User: The target is cytochrome c from Polaribacter, possibly a single domain of it: MNNYFKIIKKYVLFFIVLSLTSCLTNVEDEVEIDPCLDITFSVSVKPIIDAHCVQCHGNGGIYPNLTSYNLISLVAGKIKSEVVSREMPKEESLTQDQIDAIVCWVDSGALNN
The starting antibody Fv, with heavy (HC) and light (LC) chains each numbered sequentially: VH: EVQLVQSGAEVKKPGASVKVSCKASGYTFKFQQDHWVRQAPGQGLEWMGRIVINNGDTNYAQKFQGRVTMTRDTSISTAYMELSRLRSDDTAVYYCARLGLAYWGQGTLVTVSS VL: QSVLTQPPSVSEAPRQRVTISCSGSSSNIGDQHVHWYQQLPGKAPKLLIYYNKKRPAGVSDRFSGSKSGTSASLAISGLQSEDEADYYCAAWDESLSAWVFGGGTKLTVL

Folding the sequences together gives this model.
């Protein structure tokens, strides 16, 4: 009277385990490479700074100048801390993807790439 | 998983153009760049340039300026490289690559012969 | 002519260690990360080492990378016949605003 139930429960558990194993395998393949590798200064970071920071941090302003790689890289650690804490920019907000791009760039060495 | 699938092999005559496609799947990031690298038979790897997927901005190696055009169609996740005024020394395998040259397509052989 | 200089070939016996050098300049290796690629015959290049010394998941710890000044090195220990391939170094070059590759090194396991 109960063998049929035991067989059905075994198959359900077996299928659940197989599904979990398959998902884990696929996830490992999809995250094999560090996504920060797409982040460069020229493509990722400079455009964010130009769009959101140089209004106040531009040439001829009273705040630190952020218009060139050399000027930006000198304060890269400070830029990271200010955007992560959301202290900067003052009158706008960066998306999390934009913050993550700055973090990736600074943590990989703030290179002129 | 990230996959880059390129268009098939092509045979071209000198003076023609070729347009190679690269369809990307399993990868989304806001700052994606599609790179193109070629390899002549028995030779090394040569970077040709890249296109920024979200805005279409390009950077071409100086050797290919004026002959190469890179484009993309974001609606079908596909990047393109077009090389014009082909000559016999353009015979090569052409690769697309993504994520800072980490993922590579299977390559597209372009043979230029008269 | 490649911007980065590699020996054209290296060879060593099975289970031994080999190093492949990559020489550049201050505009590339000196100020940029070095990456290494393995290319098996008839295959696309495969990322082997990135950011000078990091290994992607699935790459054996027999492969290691290092960088000093304007030069980099790939070391392969415990050589196996499956390691027979072409190996390329690559870096961004600031003055060219371009990726540059070494000429490639053919590894033979004798």
């Amino acid at each position: 009277m109960n063998n049929y139930f035991k067989i059905i429960k075994k198959y359900v558990l077996f299928f659940i385990v197989l599904s979990l194993t398959s998902c884990l395998t696929n996830v490992e393949d999809e995250v094999e490479i560090d996504p920060c590798l797409d982040i460069t200064f020229s493509v990722s970071v400079k455009p964010i700074i130009d769009a959101h920071c140089v209004q106040c941090h531009g040439n001829g302003g009273i705040y630190p100048n952020l218009t060139s790689y050399n000027l930006i890289s000198l304060v890269a650690g400070k830029i990271k801390s200010e955007v992560v804490s959301r202290e900067m920019p003052k009158e706008e907000s960066l998306t999390q993807d934009q913050i993550d791009a700055i973090v990736c760039w600074v943590d990989s060495g703030a290179l002129n790439n | 998983e990230v996959q880059l699938v390129q268009s098939g092999a092509e045979v071209k005559k000198p003076g023609a153009s070729v347009k190679v496609s690269c369809k990307a799947s399993g990868y989304t990031f806001k700052f994606q760049q599609d790179h193109w690298v070629r390899q002549a038979p028995g030779q090394g790897l040569e970077w040709m340039g890249r296109i920024v997927i979200n805005n279409g901005d390009t950077n071409y190696a100086q050797k290919f300026q004026g002959r190469v055009t890179m484009t993309r169609d974001t609606s079908i996740s596909t990047a393109y490289m077009e090389l014009s005024r082909l000559r016999s020394d353009d015979t090569a395998v052409y690769y697309c690559a993504r994520l800072g040259l980490a993922y590579w397509g299977q390559g597209t052989l372009v043979t230029v012969s008269s | 002519q490649s911007v980065l200089t590699q020996p054209p070939s290296v060879s060593e016996a099975p289970r031994q260690r080999v190093t492949i050098s990559c020489s550049g300049s201050s505009s590339n290796i000196g100020d940029q990360h070095v990456h290494w690629y393995q290319q098996l015959p008839g295959k696309a290049p495969k990322l082997l080492i990135y950011y000078n010394k990091k290994r992607p998941a699935g790459v054996s710890d027999r492969f290691s990378g290092s960088k000093s000044g304007t030069s980099a090195s790939l070391a392969i220990s415990g050589l196996q016949s499956e390691d027979e391939a072409d190996y390329y170094c690559a870096a961004w070059d600031e003055s060219l605003s371009a990726w540059v590759f070494g000429g490639g090194t053919k590894l033979t396991v004798l």
All structures here are predicted, and every verdict on binding is computed from them rather than measured.

What does HC Arg50→Tyr/Gly100→Asp with LC Tyr50→Phe/Tyr51→Ser do?

Model: The modelled interface deteriorates, and no reliable pose emerges. Originally, LC Tyr50 rests against target Asp34 and Leu37, and LC Tyr51 against target Leu37 and Ser108. Serine offers much less packing surface, and HC Asp100 may be repelled by nearby target Asp38.

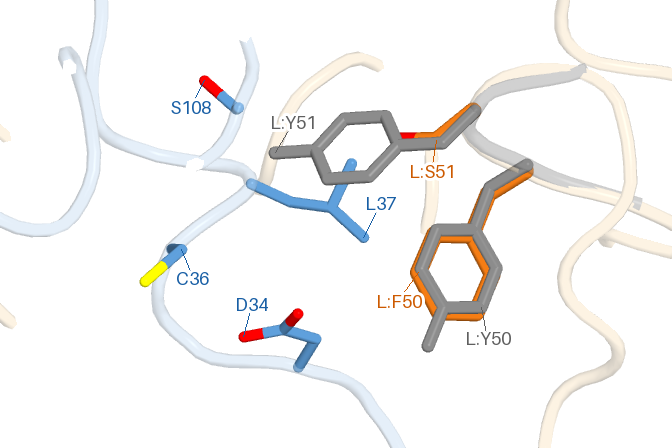
LC Tyr50→Phe/Tyr51→Ser on the earlier pose near target Asp34, Leu37 and Ser108, with old side chains gray, new ones orange and target residues blue. Throughout, dashed lines are the polar contacts of just the one model drawn; the discussion ignores those that don't recur across predictions.

User: What about HC Gly100→Tyr/Tyr103→Asp with LC Glu94→Gly?

Model: This mutant is expected to be a much weaker binder, with no dependable placement. HC Gly100 lies beside target Leu37 and Asp38, where a ring may not fit, and aspartate is a poor replacement for HC Tyr103 against hydrophobic target Ile33.

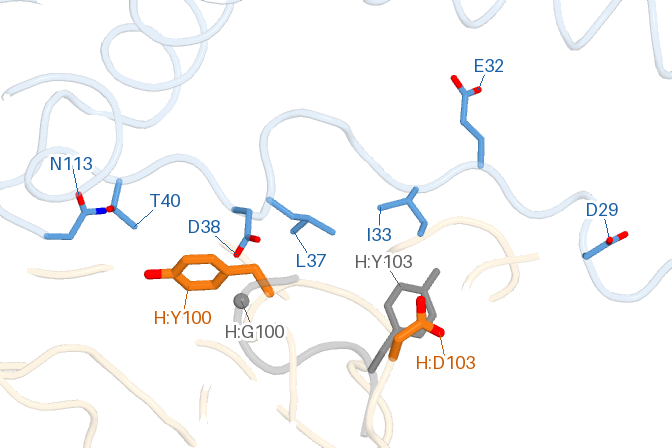
HC Gly100→Tyr/Tyr103→Asp with target Ile33, Leu37 and Asp38.

User: And HC Phe29→Leu/Phe31→Gly/Gln33→Leu with LC Glu94→Ser?

Model: The modelled interface holds about level. HC positions 29 and 31 give up their packing around target Ile39, and HC Tyr27 and position 33 lose hydrogen bonds to target Asp38. HC Leu33 still covers target Val43, and a new backbone bond from HC Gln32 to target Asp38 may compensate.

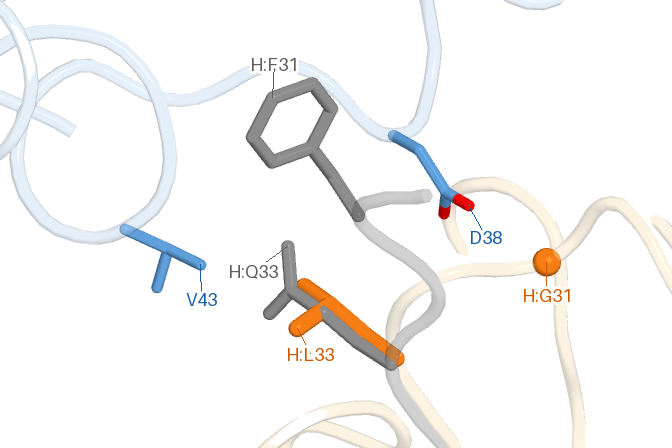
HC Phe31→Gly/Gln33→Leu near target Asp38 and Val43, with the old binder overlaid on the new pose.

User: Suppose HC Phe31→Gly/Gln33→Leu comes with LC His33→Asn/Lys53→Ser instead?

Model: Predicted binding is essentially unchanged. LC Asn33 keeps histidine's hydrogen bond to the target Ser108 backbone but loses the contact with target Leu111. The HC Phe31 packing disappears again, suggesting that this ring is dispensable in the starting design.

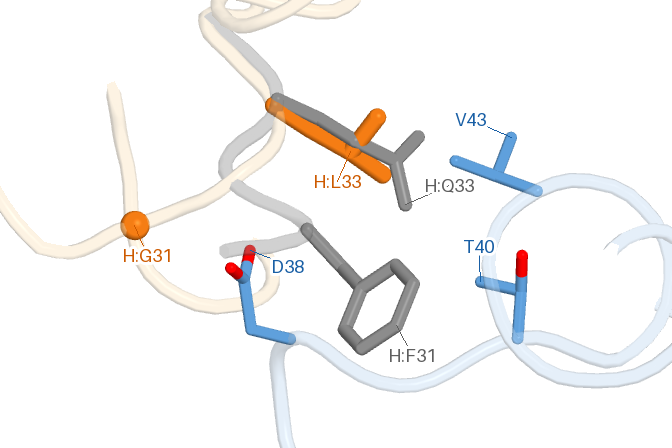
HC Phe31→Gly/Gln33→Leu near target Asp38, Thr40 and Val43, with the old binder overlaid on the new pose.

User: How does HC Leu99→Phe/Tyr103→Asp with LC Tyr50→Leu/Pro56→Arg fare?

Model: The modelled interface deteriorates sharply, leaving the pose uncertain. HC Leu99, HC Tyr103 and LC Pro56 all touch target Ile33 in the incumbent. Putting charges at two of those positions plausibly spoils a hydrophobic cluster.

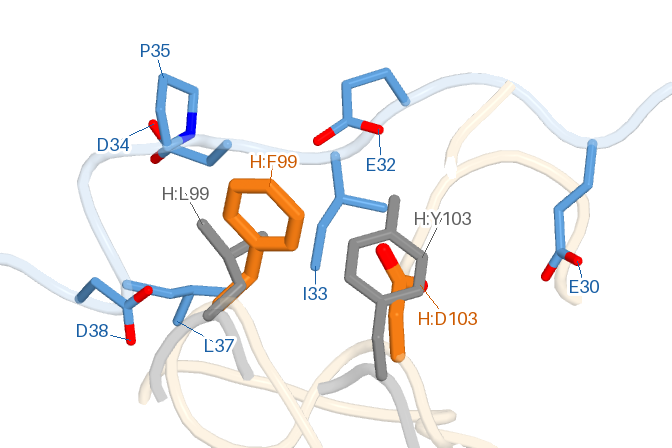
HC Leu99→Phe/Tyr103→Asp with target Ile33, Pro35 and Asp38.

User: What happens with HC Val52→Leu and LC Asp31→Glu/Tyr50→Phe?

Model: A weaker binder is expected. HC Leu52 still meets target Val43, but LC Phe50 retains only target Leu37, losing Asp34. The missing hydroxyl may matter beside that carboxylate, although HC Phe29 and Phe31 also shed some packing.

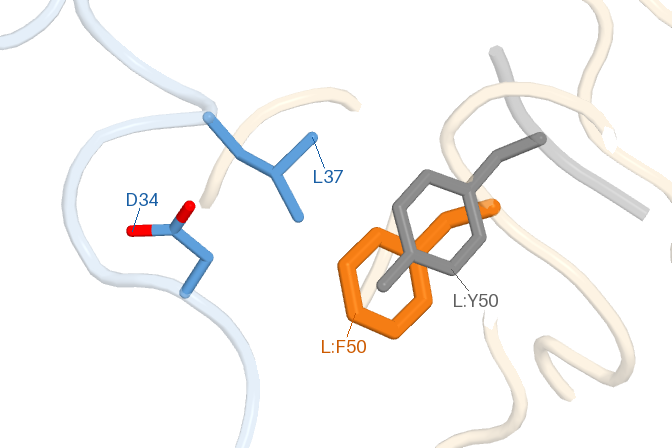
LC Tyr50→Phe beside target Asp34 and Leu37.

User: And HC Phe31→Ser/Leu99→Lys/Gly100→Leu with LC Gln32→Ser?

Model: Predicted binding is far weaker, and no convincing pose forms. HC Leu99 normally nestles against target Ile33, Pro35 and Asp38, so lysine would bring charge into a partly nonpolar site. LC Ser32 may also be too short to keep glutamine's bond to the target Asn112 backbone.

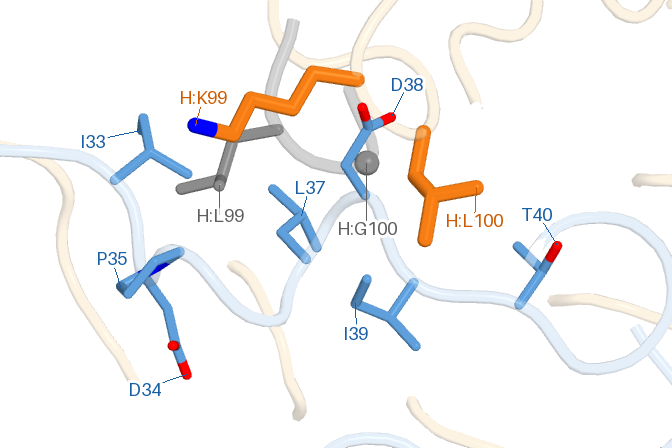
HC Leu99→Lys/Gly100→Leu with target Ile33, Pro35, Leu37 and Asp38.

User: What about HC Phe29→Tyr with LC Gly30→Glu/Asp31→Asn/Tyr51→Ala?

Model: The modelled interface improves, and this mutant becomes the incumbent. The ring at HC 29 moves from target Asp38 and Ile39 to Pro35. LC Ala51 gives up tyrosine's contacts with target Leu37 and Ser108, which HC Leu99 and LC His33 respectively pick up. The other two substitutions make little or no contact, and none of the four can be credited alone.

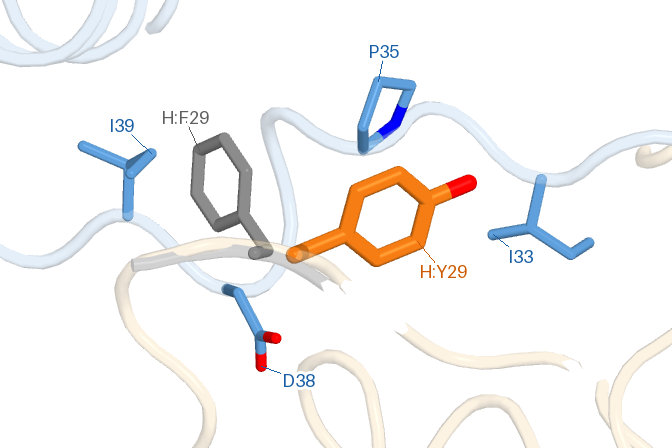
HC Phe29→Tyr among target Ile33, Pro35, Asp38 and Ile39.

User: From there, what does HC Phe31→Asp/Gln32→Glu/Gln33→Leu/Leu99→Ile do?

Model: It is expected to bind much more weakly. HC Ile99 only grazes the patch that leucine filled and loses the backbone bond to target Asp38, perhaps because it branches closer to the main chain. HC Asp31 and Glu32 also put negative charges near that aspartate.

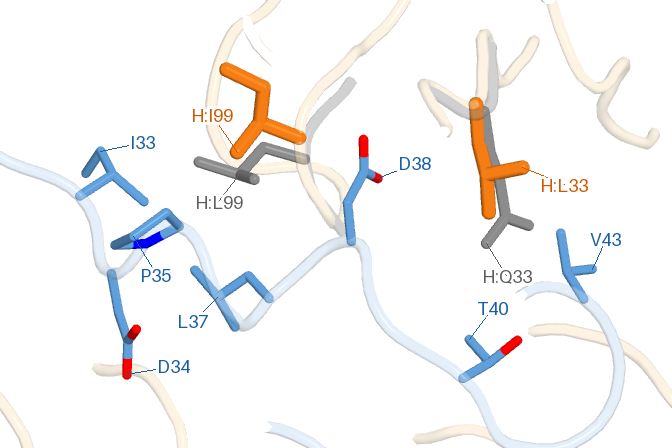
HC Leu99→Ile/Gln33→Leu with target Ile33, Pro35, Asp38 and Val43.

User: And HC Tyr27→Gly/Asp34→Glu/Tyr103→Phe?

Model: This one is expected to be a stronger binder and takes over as incumbent. HC Phe103 stays on target Ile33, while HC Glu34 has no lasting contact. The HC Tyr27 bond to target Asp38 and the HC Phe31 packing vanish, but HC Gln32 now hydrogen-bonds to target Asp38 and Ser44, and HC Gln33 to target Thr40. Glycine may let the loop resettle, though its effect is not isolated.

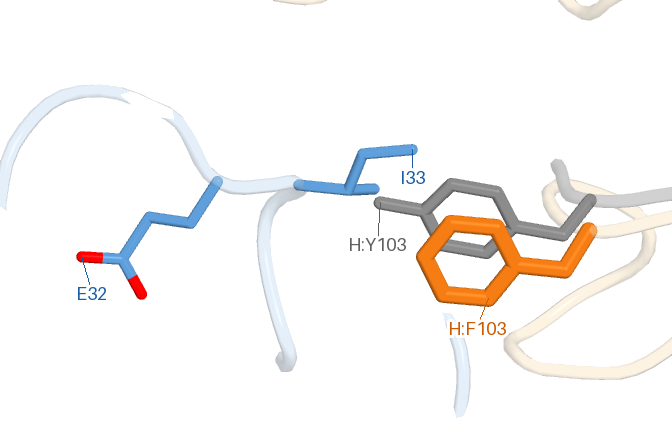
HC Tyr103→Phe beside target Glu32 and Ile33.

User: What follows from HC Tyr29→Trp/Gln32→Met with LC Tyr50→Glu?

Model: The modelled interface deteriorates badly. In the incumbent, HC Tyr29 lies against target Ile33 and bonds to its backbone; tryptophan does neither. HC Met32 loses the bond to target Ser44, and the salt bridge from HC Lys30 to target Asp97 breaks. LC Glu50 sits close to target Asp34, probably repelling it.

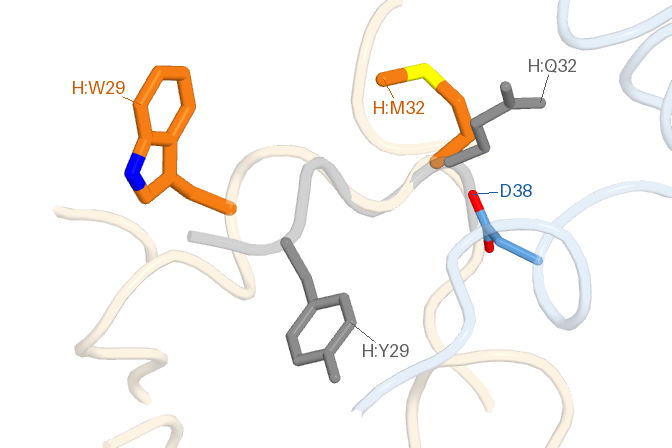
HC Tyr29→Trp/Gln32→Met near target Asp38, with the old binder overlaid on the new pose.

User: How about HC Gln33→Asp/Gly100→Ile with LC Tyr50→Phe?

Model: A far weaker binder is predicted, without a trustworthy pose. HC Gln33 bonds to target Thr40 and the Asp38 backbone, and aspartate is shorter and lacks its amide donor. HC Ile100 again adds bulk where space may be scarce.

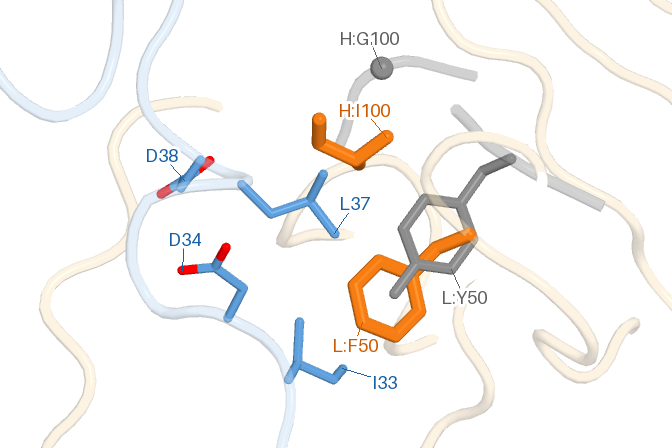
LC Tyr50→Phe and HC Gly100→Ile near target Asp34, Leu37 and Asp38.

User: And HC Tyr29→Trp/Lys30→Phe with LC Tyr50→Lys?

Model: The modelled interface deteriorates. HC Trp29 now finds target Pro35, Asp38 and Ile39, but HC Phe30 cannot form the salt bridge to target Asp97, and the bonds to target Thr40 and Ser44 disappear. LC Lys50 merely brushes target Leu37 and fails to pair with target Asp34. The added packing apparently cannot cover these losses.

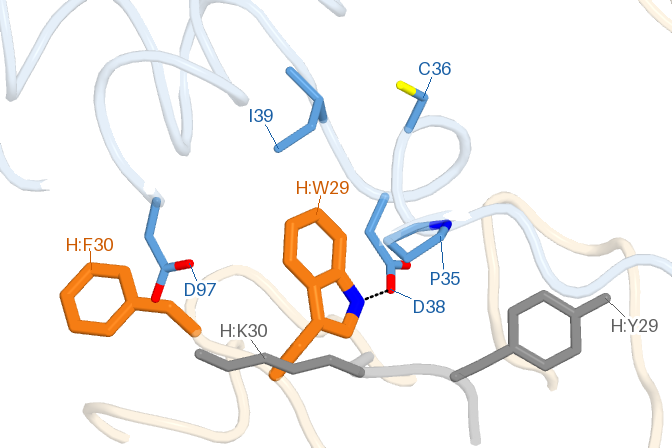
HC Tyr29→Trp/Lys30→Phe near target Pro35, Asp38, Ile39 and Asp97, with the old binder overlaid on the new pose.

User: What does HC Phe31→Asn/Gly100→Tyr/Ala102→Trp with LC His33→Tyr give?

Model: Expected binding falls steeply, and the placement is unresolved. Large rings replace HC Gly100, beside target Leu37, and HC Ala102, against target Ile33, so crowding is plausible. LC Tyr33 might also disrupt histidine's bond to target Ser108.

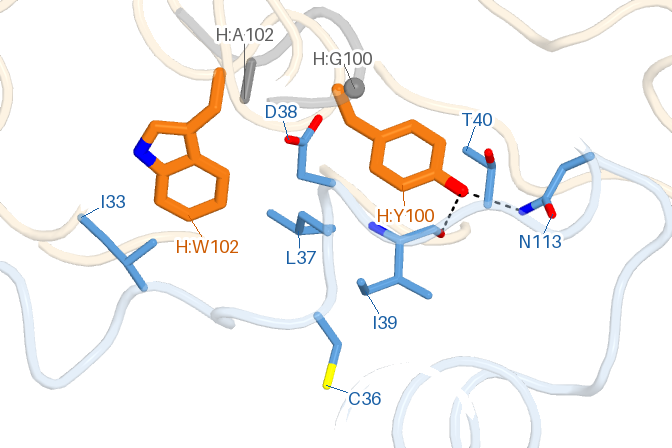
HC Gly100→Tyr/Ala102→Trp with target Ile33, Leu37 and Asp38.

User: What about HC Leu99→Phe with LC Tyr50→Asp/Lys54→Leu/Trp92→Phe?

Model: The modelled interface deteriorates greatly. The binder shifts, losing the HC Lys30 salt bridge and both HC Gln32 hydrogen bonds. HC Phe99 keeps target Ile33 but trades Pro35 for Leu37, while LC Asp50 hardly reaches target Leu37. LC Phe92 still meets target Asn113, so the trouble may lie more at the central patch.

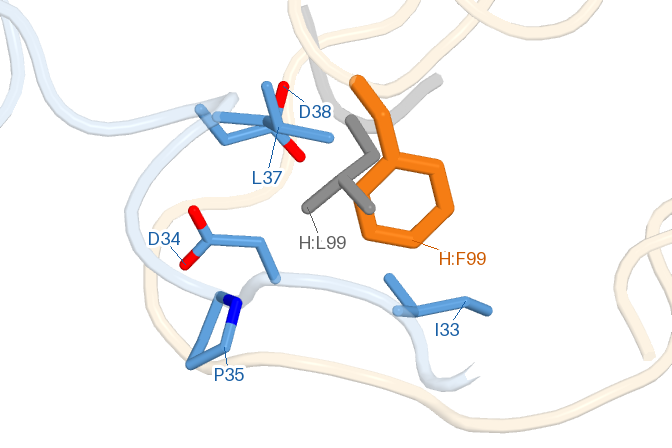
HC Leu99→Phe among target Ile33, Pro35, Leu37 and Asp38.

User: And HC Tyr29→Phe/Glu34→Asp/Phe103→Tyr with LC Ala51→Tyr?

Model: Restoring these starting residues is expected to make a weaker binder. LC Tyr51 regains target Leu37 and Ser108 and bonds to the target Cys36 backbone. However, HC Phe29, lacking the hydroxyl, leaves target Ile33, and HC Gln33 loses target Thr40. At least one of the reverted substitutions therefore seems useful.

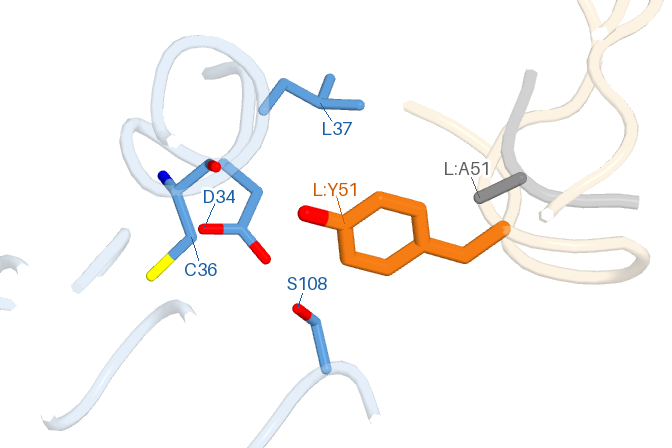
LC Ala51→Tyr near target Cys36, Leu37 and Ser108.

User: How does HC Phe31→Gly with LC Gln32→Asn/Lys54→Tyr do?

Model: It is predicted to bind far more weakly, with no settled pose. LC Asn32 may fall short of the target Asn112 backbone that glutamine reaches. HC Phe31 and LC Lys54 only skim the target, so the known contacts do not fully explain so large a drop.

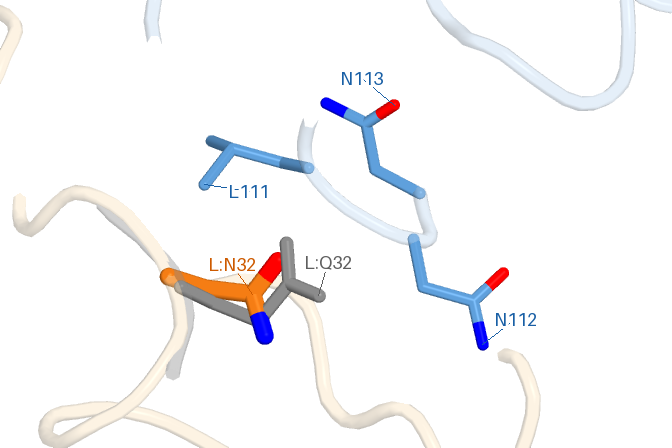
LC Gln32→Asn beside target Leu111, Asn112 and Asn113.

User: And HC Tyr29→His/Gln32→Gly/Gln33→Lys/Ala102→Phe?

Model: The modelled interface deteriorates severely and lacks a credible pose. Three residues that hydrogen-bond to target Ile33, Asp38, Thr40 and Ser44 change together, and HC Phe102 may crowd target Ile33.

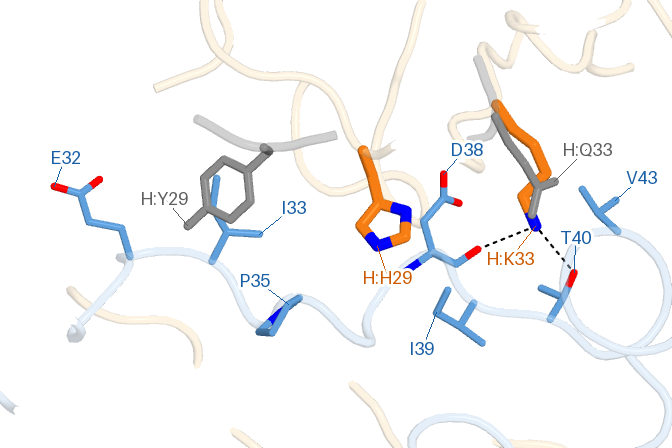
HC Gln33→Lys/Tyr29→His with target Ile33, Asp38, Thr40 and Val43.

User: Which design comes out best, and what does this target want?

Model: The best carries HC Tyr27→Gly/Phe29→Tyr/Asp34→Glu/Tyr103→Phe and LC Gly30→Glu/Asp31→Asn/Tyr51→Ala. It is expected to be a much stronger binder than the start, with moderate confidence in its modelled interface.

Its sequence is: VH: EVQLVQSGAEVKKPGASVKVSCKASGGTYKFQQEHWVRQAPGQGLEWMGRIVINNGDTNYAQKFQGRVTMTRDTSISTAYMELSRLRSDDTAVYYCARLGLAFWGQGTLVTVSS VL: QSVLTQPPSVSEAPRQRVTISCSGSSSNIENQHVHWYQQLPGKAPKLLIYANKKRPAGVSDRFSGSKSGTSASLAISGLQSEDEADYYCAAWDESLSAWVFGGGTKLTVL

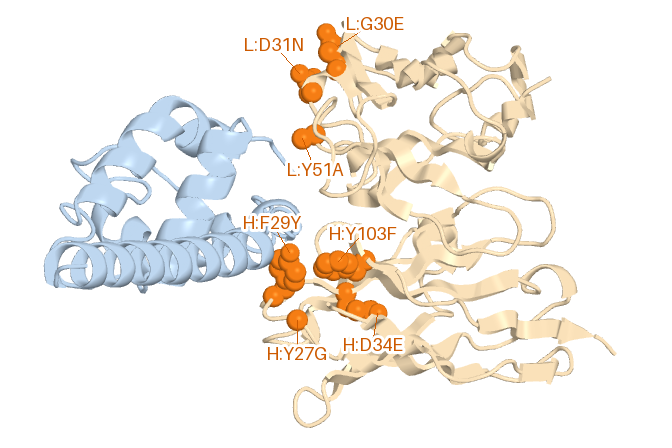
The final complex, with the target pale blue, the binder pale orange and side chains that differ from the start as orange spheres.

Because substitutions always come in groups, the preference at each position is an inference. The predictions favor a close hydrophobic fit around target Ile33 and Pro35, with leucine at HC 99, small residues at HC 100 and 102, and an aromatic ring at HC 103. Tyrosine suits HC 29, where it both packs and hydrogen-bonds, and LC 50, where it spans target Asp34 and Leu37.

Around that core, they favor well-placed polar groups: HC Lys30 for target Asp97, HC Gln32 and Gln33 for target Asp38, Thr40 and Ser44, LC Gln32 for target Asn112, and a hydrogen-bonding side chain at LC 33 for target Ser108. HC Val52 and LC Trp92 add packing on target Val43 and Asn113, while the rings originally at HC 27 and LC 51 appear expendable.

They argue against adding bulk at HC 100 or 102, replacing HC Leu99 or LC Tyr50, shortening LC Gln32, putting charge against target Ile33, and bringing acidic side chains close to target Asp34 or Asp38.